The binder covers a largely helical surface of an Actinomycetes nitroreductase family deazaflavin-dependent oxidoreductase, where a stretch of leucine, methionine and phenylalanine side chains is bordered by arginines. Every structure and binding outcome here comes from computation, not measurement.

Target sequence: MNEPIGLRILRRRMLVRAPIAFYRLGLGFLFGRRMLLLEHAGRRTGRVRRAVLEVTDRPGPGRYVVVSGFGDRAQWFRNVTAEPRVRISVGTRRSAPATAHRVPRDRAAALFADYPRRHPRAWARLEPTVRAACGLGPGEPLAPHVPVVELVLDPR

Starting 71-residue minibinder: REAAQRFMISVLEKLRKAKEEGDEEGMKEIRKEGKELVEKAVPDSPELIELKEFLLASVEVLYVFFKILAP

This is the structural model for those sequences.
């Protein structure tokens, strides 16, 4: 089954844009705390960029762990490395100020060890995609290759 | 524009209800019916291809969220 390349690109773009639209319409609360919208500064332009990310762990109140994607989905990670003051929409919070912190490699390894046990169905869908993007075979550790960030809501 | 928003909210609410009831076959049917409605309501044309693909993607994103990620 071979779609034209232009249609495949459009469809991928729309899969990124659709969840962003949900948050921008004020409907993001329906995703609970399982997903969030990240608003961050583009490192080259300073313009606001938006990414919808899965919340892979919640270590405590106001703390949301997210994982970098690859290619175009890694841009948010590069941007927050350059400017860690961001805004997030999560649960009932809309565009709340937050700060990005790089998760140390040992905590990232613990996350990847624990996530399949917490979310086996999600992991079964995600693992092959992540391994293909990293060029990793079955069983190779992910933590050295996949950056992890903790987003922490700023104090009131 | 507003019709698209109401469509997406309708699909979302149907999927949320089906998920709460554990009705996995109902969720598949909601996804199928949602995509069929977009195909009927939005003609194939260069002017509308972006809207059409956006609405199809919205149905897919909602389905995946409730199927895979929602508690």
């Amino acid at each position: 089954m071979n779609e034209p390349i232009g249609l495949r690109i459009l469809r991928r773009r729309m899969l990124v844009r659709a969840p962003i639209a949900f948050y921008r319409l004020g409907l993001g609360f329906l995703f609970g705390r399982r997903m969030l919208l990240l608003e961050h500064a583009g490192r080259r332009t300073g313009r606001v960029r938006r990414a919808v990310l899965e919340v892979t762990d919640r270590p405590g109140p106001g703390r949301y762990v997210v994982v970098s994607g690859f290619g175009d989905r890694a841009q948010w990670f590069r941007n927050v490395t350059a400017e860690p003051r961001v805004r997030i929409s999560v649960g009932t919070r809309r565009s709340a100020p937050a700060t990005a912190h790089r998760v140390p490699r040992d905590r990232a390894a613990a996350l990847f060890a624990d996530y399949p046990r917490r979310h086996p169905r999600a992991w079964a869908r995600l693992e092959p995609t992540v391994r293909a993007a990293c060029g990793l075979g079955p069983g190779e550790p992910l933590a050295p290759h996949v950056p992890v960030v903790e987003l922490v809501l700023d104090p009131r | 524009r507003e019709a698209a928003q109401r469509f997406m909210i309708s699909v979302l609410e149907k999927l949320r209800k089906a998920k709460e009831e554990g009705d996995e076959e109902g969720m598949k049917e909601i996804r199928k019916e949602g995509k069929e409605l977009v195909e009927k309501a939005v003609p194939d044309s260069p002017e509308l291809i972006e809207l059409k693909e956006f609405l199809l993607a919205s149905v897919e994103v909602l389905y995946v969220f409730f199927k895979i990620l929602a508690p």

Each candidate is made from, and compared with, the best design so far, called the parent sequence. Swap positions always refer to the binder.

Following R to M at position 1 and I to D at position 68, the binder is predicted to bind more tightly. Position 1 makes no steady target contact. In helix 3, I68 rests against target A122 and R125, whereas D68 meets target R121 and forms a salt bridge with R125. Charge pairing is the likelier explanation, though it is not isolated. Both swaps carry forward.

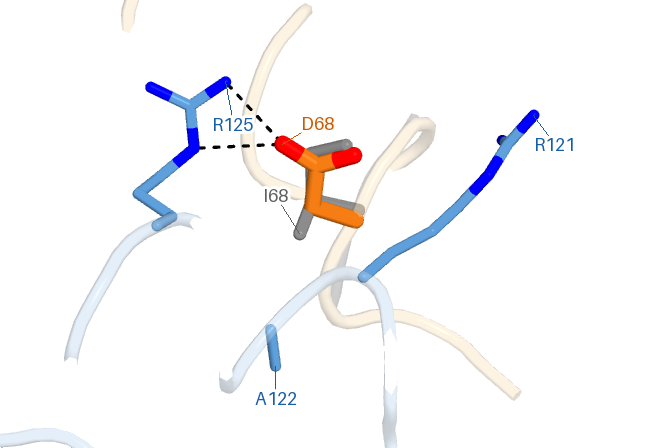
I to D at position 68 beside target R121, A122 and R125, with the old side chain gray, the new one orange and target residues blue. Each close-up shows one of several predicted models, with close polar atoms joined by dashes; a bond that most other predictions lack is treated as absent in the text.

The candidate bearing A to W at position 57, L to Y at position 62 and D to Q at position 68 falls far below the parent sequence in the predictions. It cannot be placed reliably on the target. In the parent, A57 lies against target M14 and L15, and L62 against target F22 and F31, so larger rings may not fit.

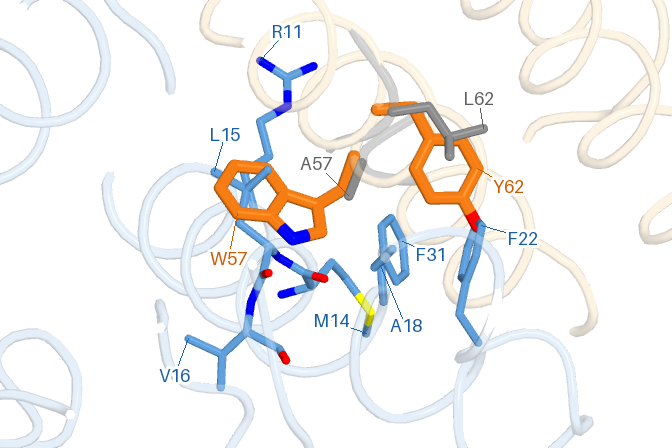
A to W at position 57 and L to Y at position 62, overlaid on the parent pose near target M14, L15, F22 and F31.

The variant with M to I at position 8 and L to F at position 69 is expected to bind more strongly. Position 8 still touches target F22. F69 keeps the backbone hydrogen bond to target R34 and trades target M35 for A122, R125 and L126, suggesting that the ring usefully spans two target segments. This becomes the parent sequence.

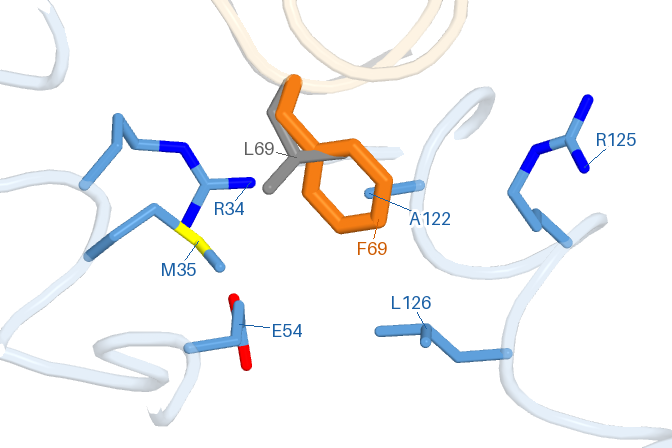
L to F at position 69 among target R34, M35, E54, A122, R125 and L126.

Swapping E to T at position 53 and D to Y at position 68 seems to leave predicted affinity intact. Salt bridges to target R11 and R125 disappear, but T53 and Y68 still lie against those arginines, and T53 reaches target M14. Packing may compensate for the lost charge pairs. The parent sequence stays.

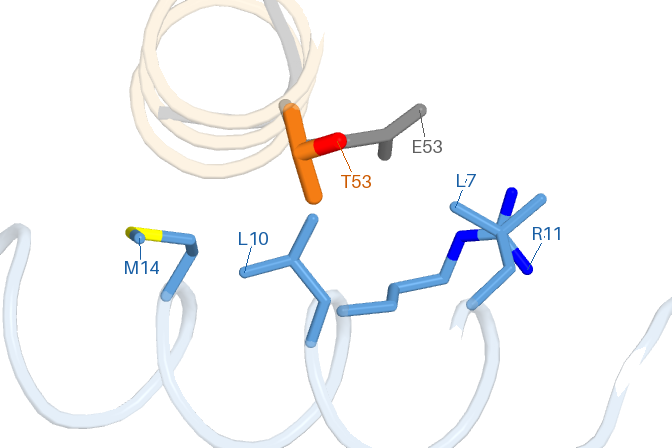
E to T at position 53 beside target L7, L10, R11 and M14.

Following Q to W at position 5 and F to I at position 54, modelled binding is far weaker. W5 adds target L27 to its contact with L25. I54 exchanges target A21 for R17, and binder V61 loses target L15. Isoleucine may fill the site less well than a flat ring, although W5 could share responsibility.

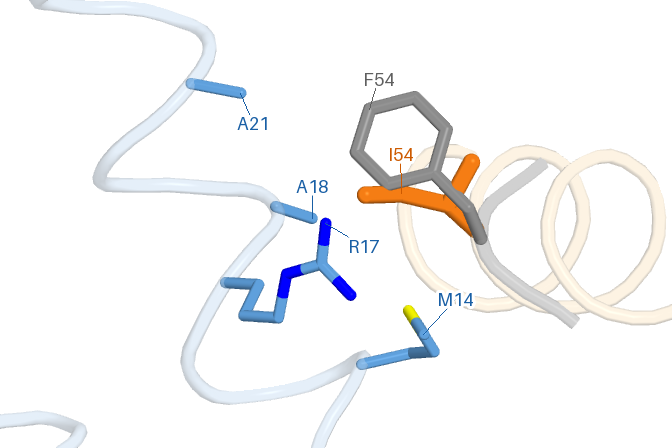
F to I at position 54 beside target M14, R17, A18 and A21.

The candidate bearing Q to K at position 5 and F to H at position 65 is predicted to perform like the parent sequence. K5 gains a hydrogen bond to the backbone of target L25, while H65 keeps target F31 but loses R34 and M35. Gain and loss may cancel, and neither swap is kept.

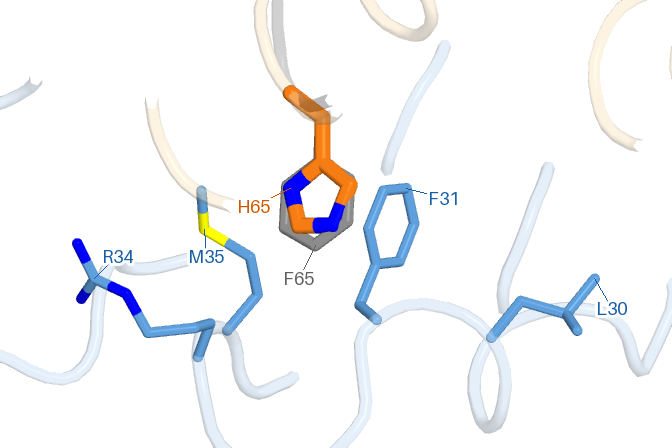
F to H at position 65 near target L30, F31, R34 and M35.

The variant with A to K at position 57 and F to Y at position 65 is expected to bind far less strongly. No dependable pose emerges. A long, charged lysine would plausibly be hard to bury where alanine meets target M14 and L15, but this candidate cannot separate the swaps.

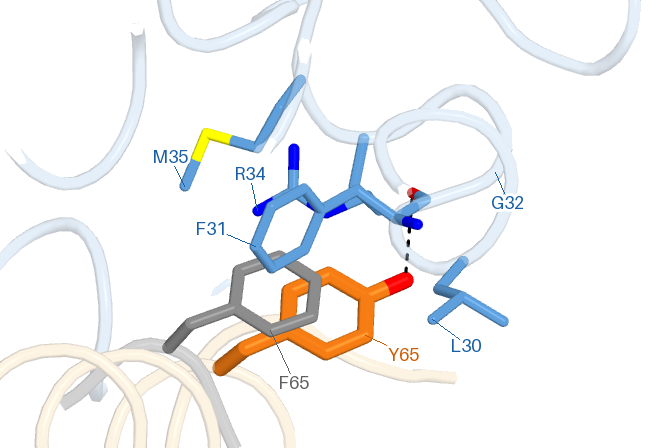
F to Y at position 65 near target L30, F31, G32, R34 and M35.

Swapping I to L at position 8 and E to W at position 50 seems to diminish computed affinity. L8 retains target F22, and W50 touches target L10 as well as M14. Elsewhere, binder V61 loses target F22 and binder F69 gains packing against target R34. These mixed changes do not clearly explain the decline.

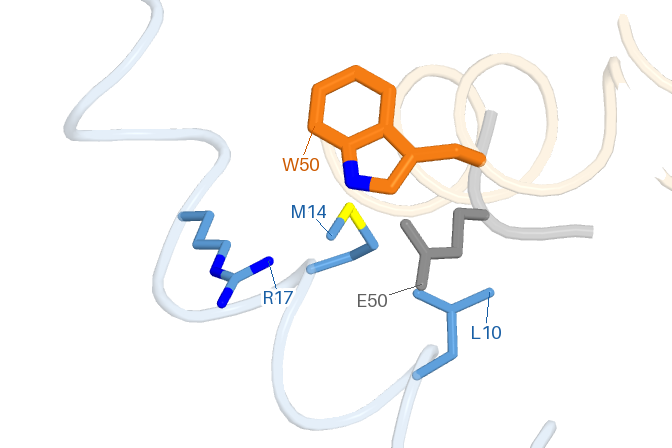
E to W at position 50 beside target L10, M14 and R17.

Following Q to K at position 5, E to K at position 60 and F to Y at position 65, the binder is predicted to hold the target more tightly. K5 again hydrogen-bonds to the backbone of target L25, and K60 stays against target L15. Y65 preserves the ring's contacts with target F31, R34 and M35 and adds a hydrogen bond to the F31 backbone. Gaining polar bonds without sacrificing packing may be the advantage, and all three swaps carry forward. Tolerance of Y65 here also points to K57 as the earlier problem.

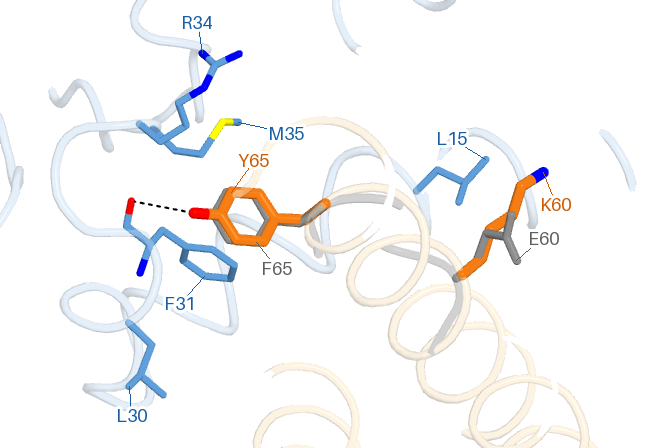
F to Y at position 65 and E to K at position 60, with target L15, F31, R34 and M35.

The candidate bearing I to V at position 9, A to I at position 57 and L to M at position 62 greatly underperforms the parent sequence in the predictions. V9 and I57 keep their partners, but M62 loses target F31. Binder K60 and V61 also part from target L15 and P19, respectively, as might happen if bulk at position 57 displaced helix 3.

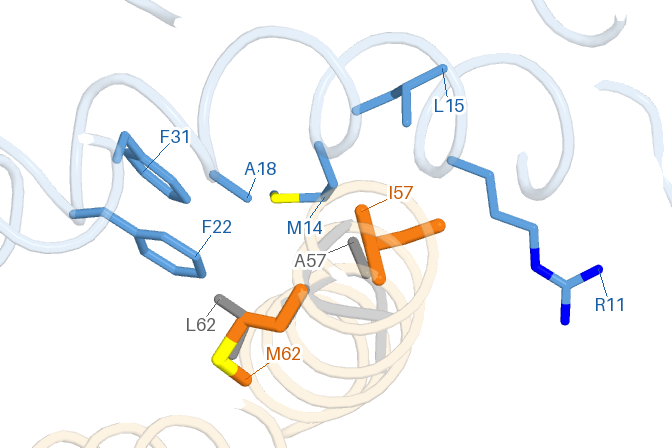
A to I at position 57 and L to M at position 62, with target M14, L15, F22 and F31.

The variant with E to K at position 33 and K to L at position 67 is expected to bind about as strongly as the parent sequence. Position 33 has no lasting target contact. L67 removes a positive charge near target R121 and R125 and leans on R121, keeping its backbone hydrogen bond. This apparent relief brings no net gain, and the parent stays.

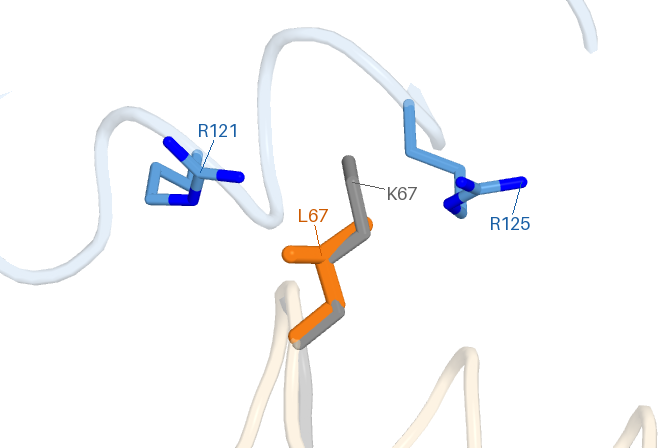
K to L at position 67 beside target R121 and R125.

Swapping E to D at position 13 and Y to L at position 65 appears to lower modelled affinity. Position 13 does not steadily touch the target. L65 still meets target F31 and M35 but loses R34 and the hydrogen bond to F31, while binder K5 loses its bond to target L25. Removal of the tyrosine is the more plausible cause.

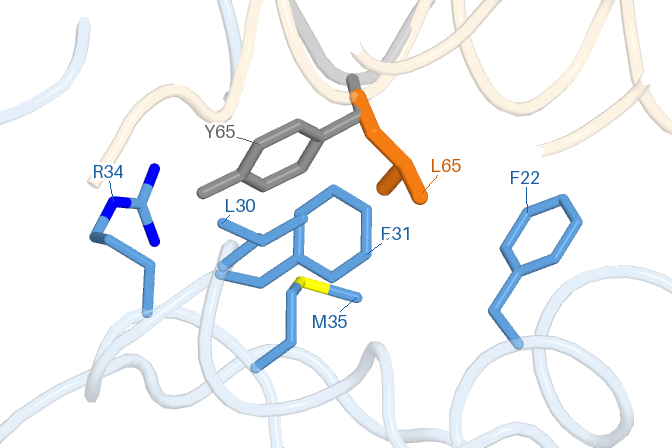
Y to L at position 65 among target F22, L30, F31, R34 and M35.

Following E to Y at position 50, E to W at position 53 and K to Q at position 67, predicted binding is weaker. Y50 loses target M14, and W53 keeps its neighbors but cannot form the salt bridge to target R11. Q67 retains the backbone bond to target R121. Losing both acids near an arginine-rich helix may matter, since loss of the bridge is tolerated in the T53 candidate.

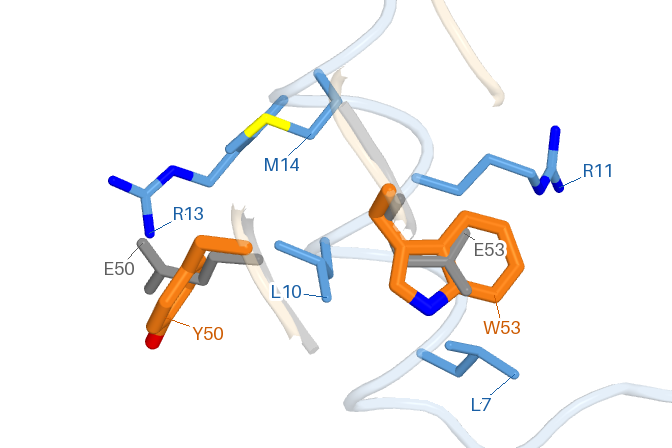
E to W at position 53 and E to Y at position 50, with target L7, L10, R11, R13 and M14.

The candidate bearing E to M at position 24 and Y to E at position 65 is computed to fare far worse than the parent sequence. Its placement is uncertain. The swaps remove the acid that pairs with target R121 and put a carboxylate where a ring meets target F31 and M35, and either could be costly.

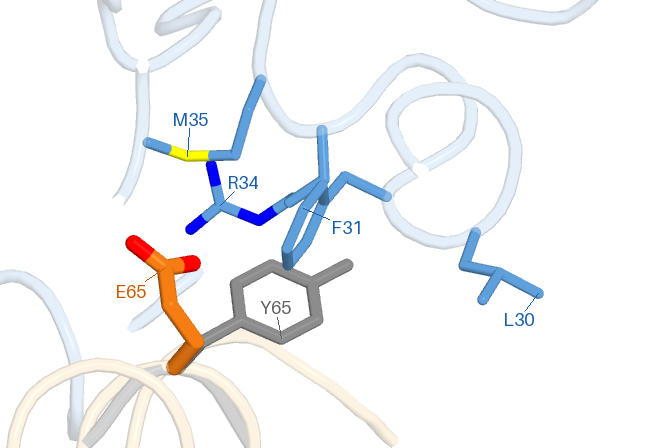
Y to E at position 65, overlaid on the parent pose near target L30, F31, R34 and M35.

The variant with L to A at position 12 and K to L at position 67 is expected to bind more strongly. A12 still touches target L30, and L67 again replaces like-charge proximity with packing against target R121. Binder I8 gains target L27, binder F54 shifts from target M14 to F22, and binder L62 loses target F31. Because L67 gives no gain alongside K33, the smaller residue at position 12 may help by letting the helices settle differently. Both swaps enter the parent sequence.

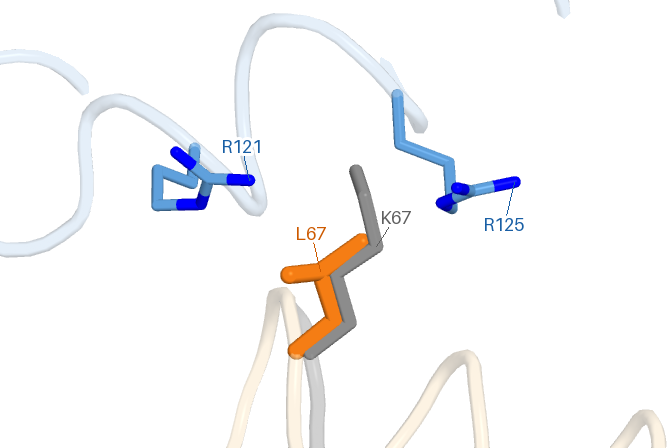
K to L at position 67 next to target R121 and R125.

Swapping S to Q at position 58 and D to S at position 68 seems to diminish predicted affinity sharply. S68 offers a hydrogen bond to target R125 in place of salt bridges to R121 and R125. Q58 extends from target F22 to A18, and binder F54 loses both. Since the candidate with uncharged Y68 holds level, crowding by Q58 may well contribute.

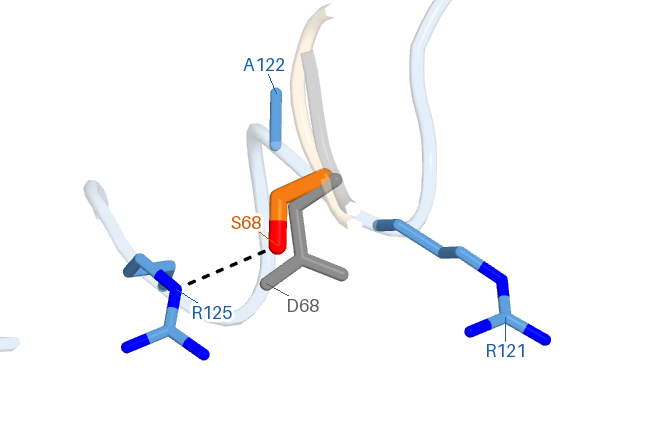
D to S at position 68 beside target R121, A122 and R125.

Following L to P at position 62 and Y to D at position 65, the binder is predicted to bind far less tightly. No reliable complex is obtained. Proline probably distorts helix 3 where it meets target F22, and aspartate cannot reproduce the ring's packing against target F31 and M35.

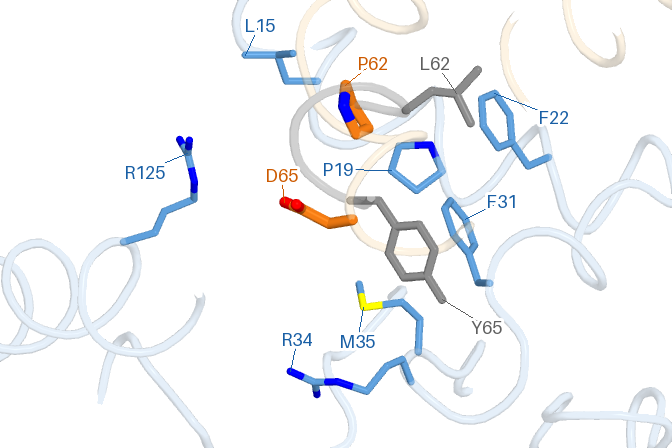
Y to D at position 65 and L to P at position 62, overlaid on the parent pose near target F22, F31, R34 and M35.

The best design overall, predicted to bind far better than the start, carries M1, K5, I8, A12, K60, Y65, L67, D68 and F69.

Final sequence: MEAAKRFIISVAEKLRKAKEEGDEEGMKEIRKEGKELVEKAVPDSPELIELKEFLLASVKVLYVYFLDFAP

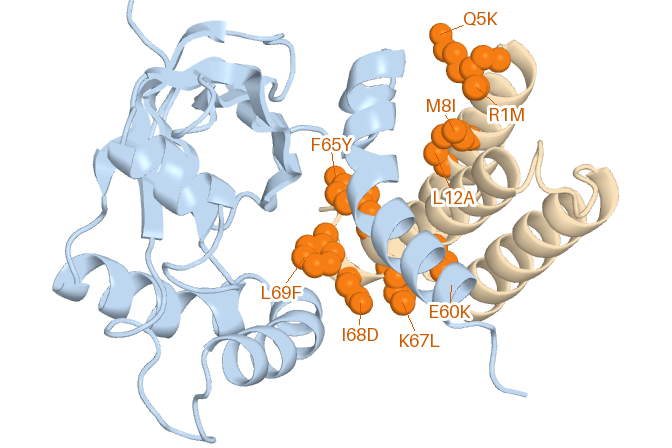
The final complex, with the target pale blue, the binder pale orange and side chains that differ from the start as orange spheres.

The predictions favor an interface carried by binder helix 3, with F54, A57, V61 and L62 against the target's nonpolar face from M14 to F31. Helix 1 supports it with aliphatic residues at positions 8, 9 and 12 and a hydrogen bond from K5. Near the end of helix 3, the preferred combination is tyrosine at 65 for packing and a bond to the target backbone, leucine at 67 and aspartate at 68 beside target R121 and R125, and phenylalanine at 69. Binder E24 and E53 pair with target arginines, though the bridge from E53 appears replaceable.

Because the swaps come in groups, the cautions are inferences. The predictions disfavor larger side chains at positions 57 and 58, replacement of F54 or L62, bulky aromatics at position 50, and leucine or an acid at position 65.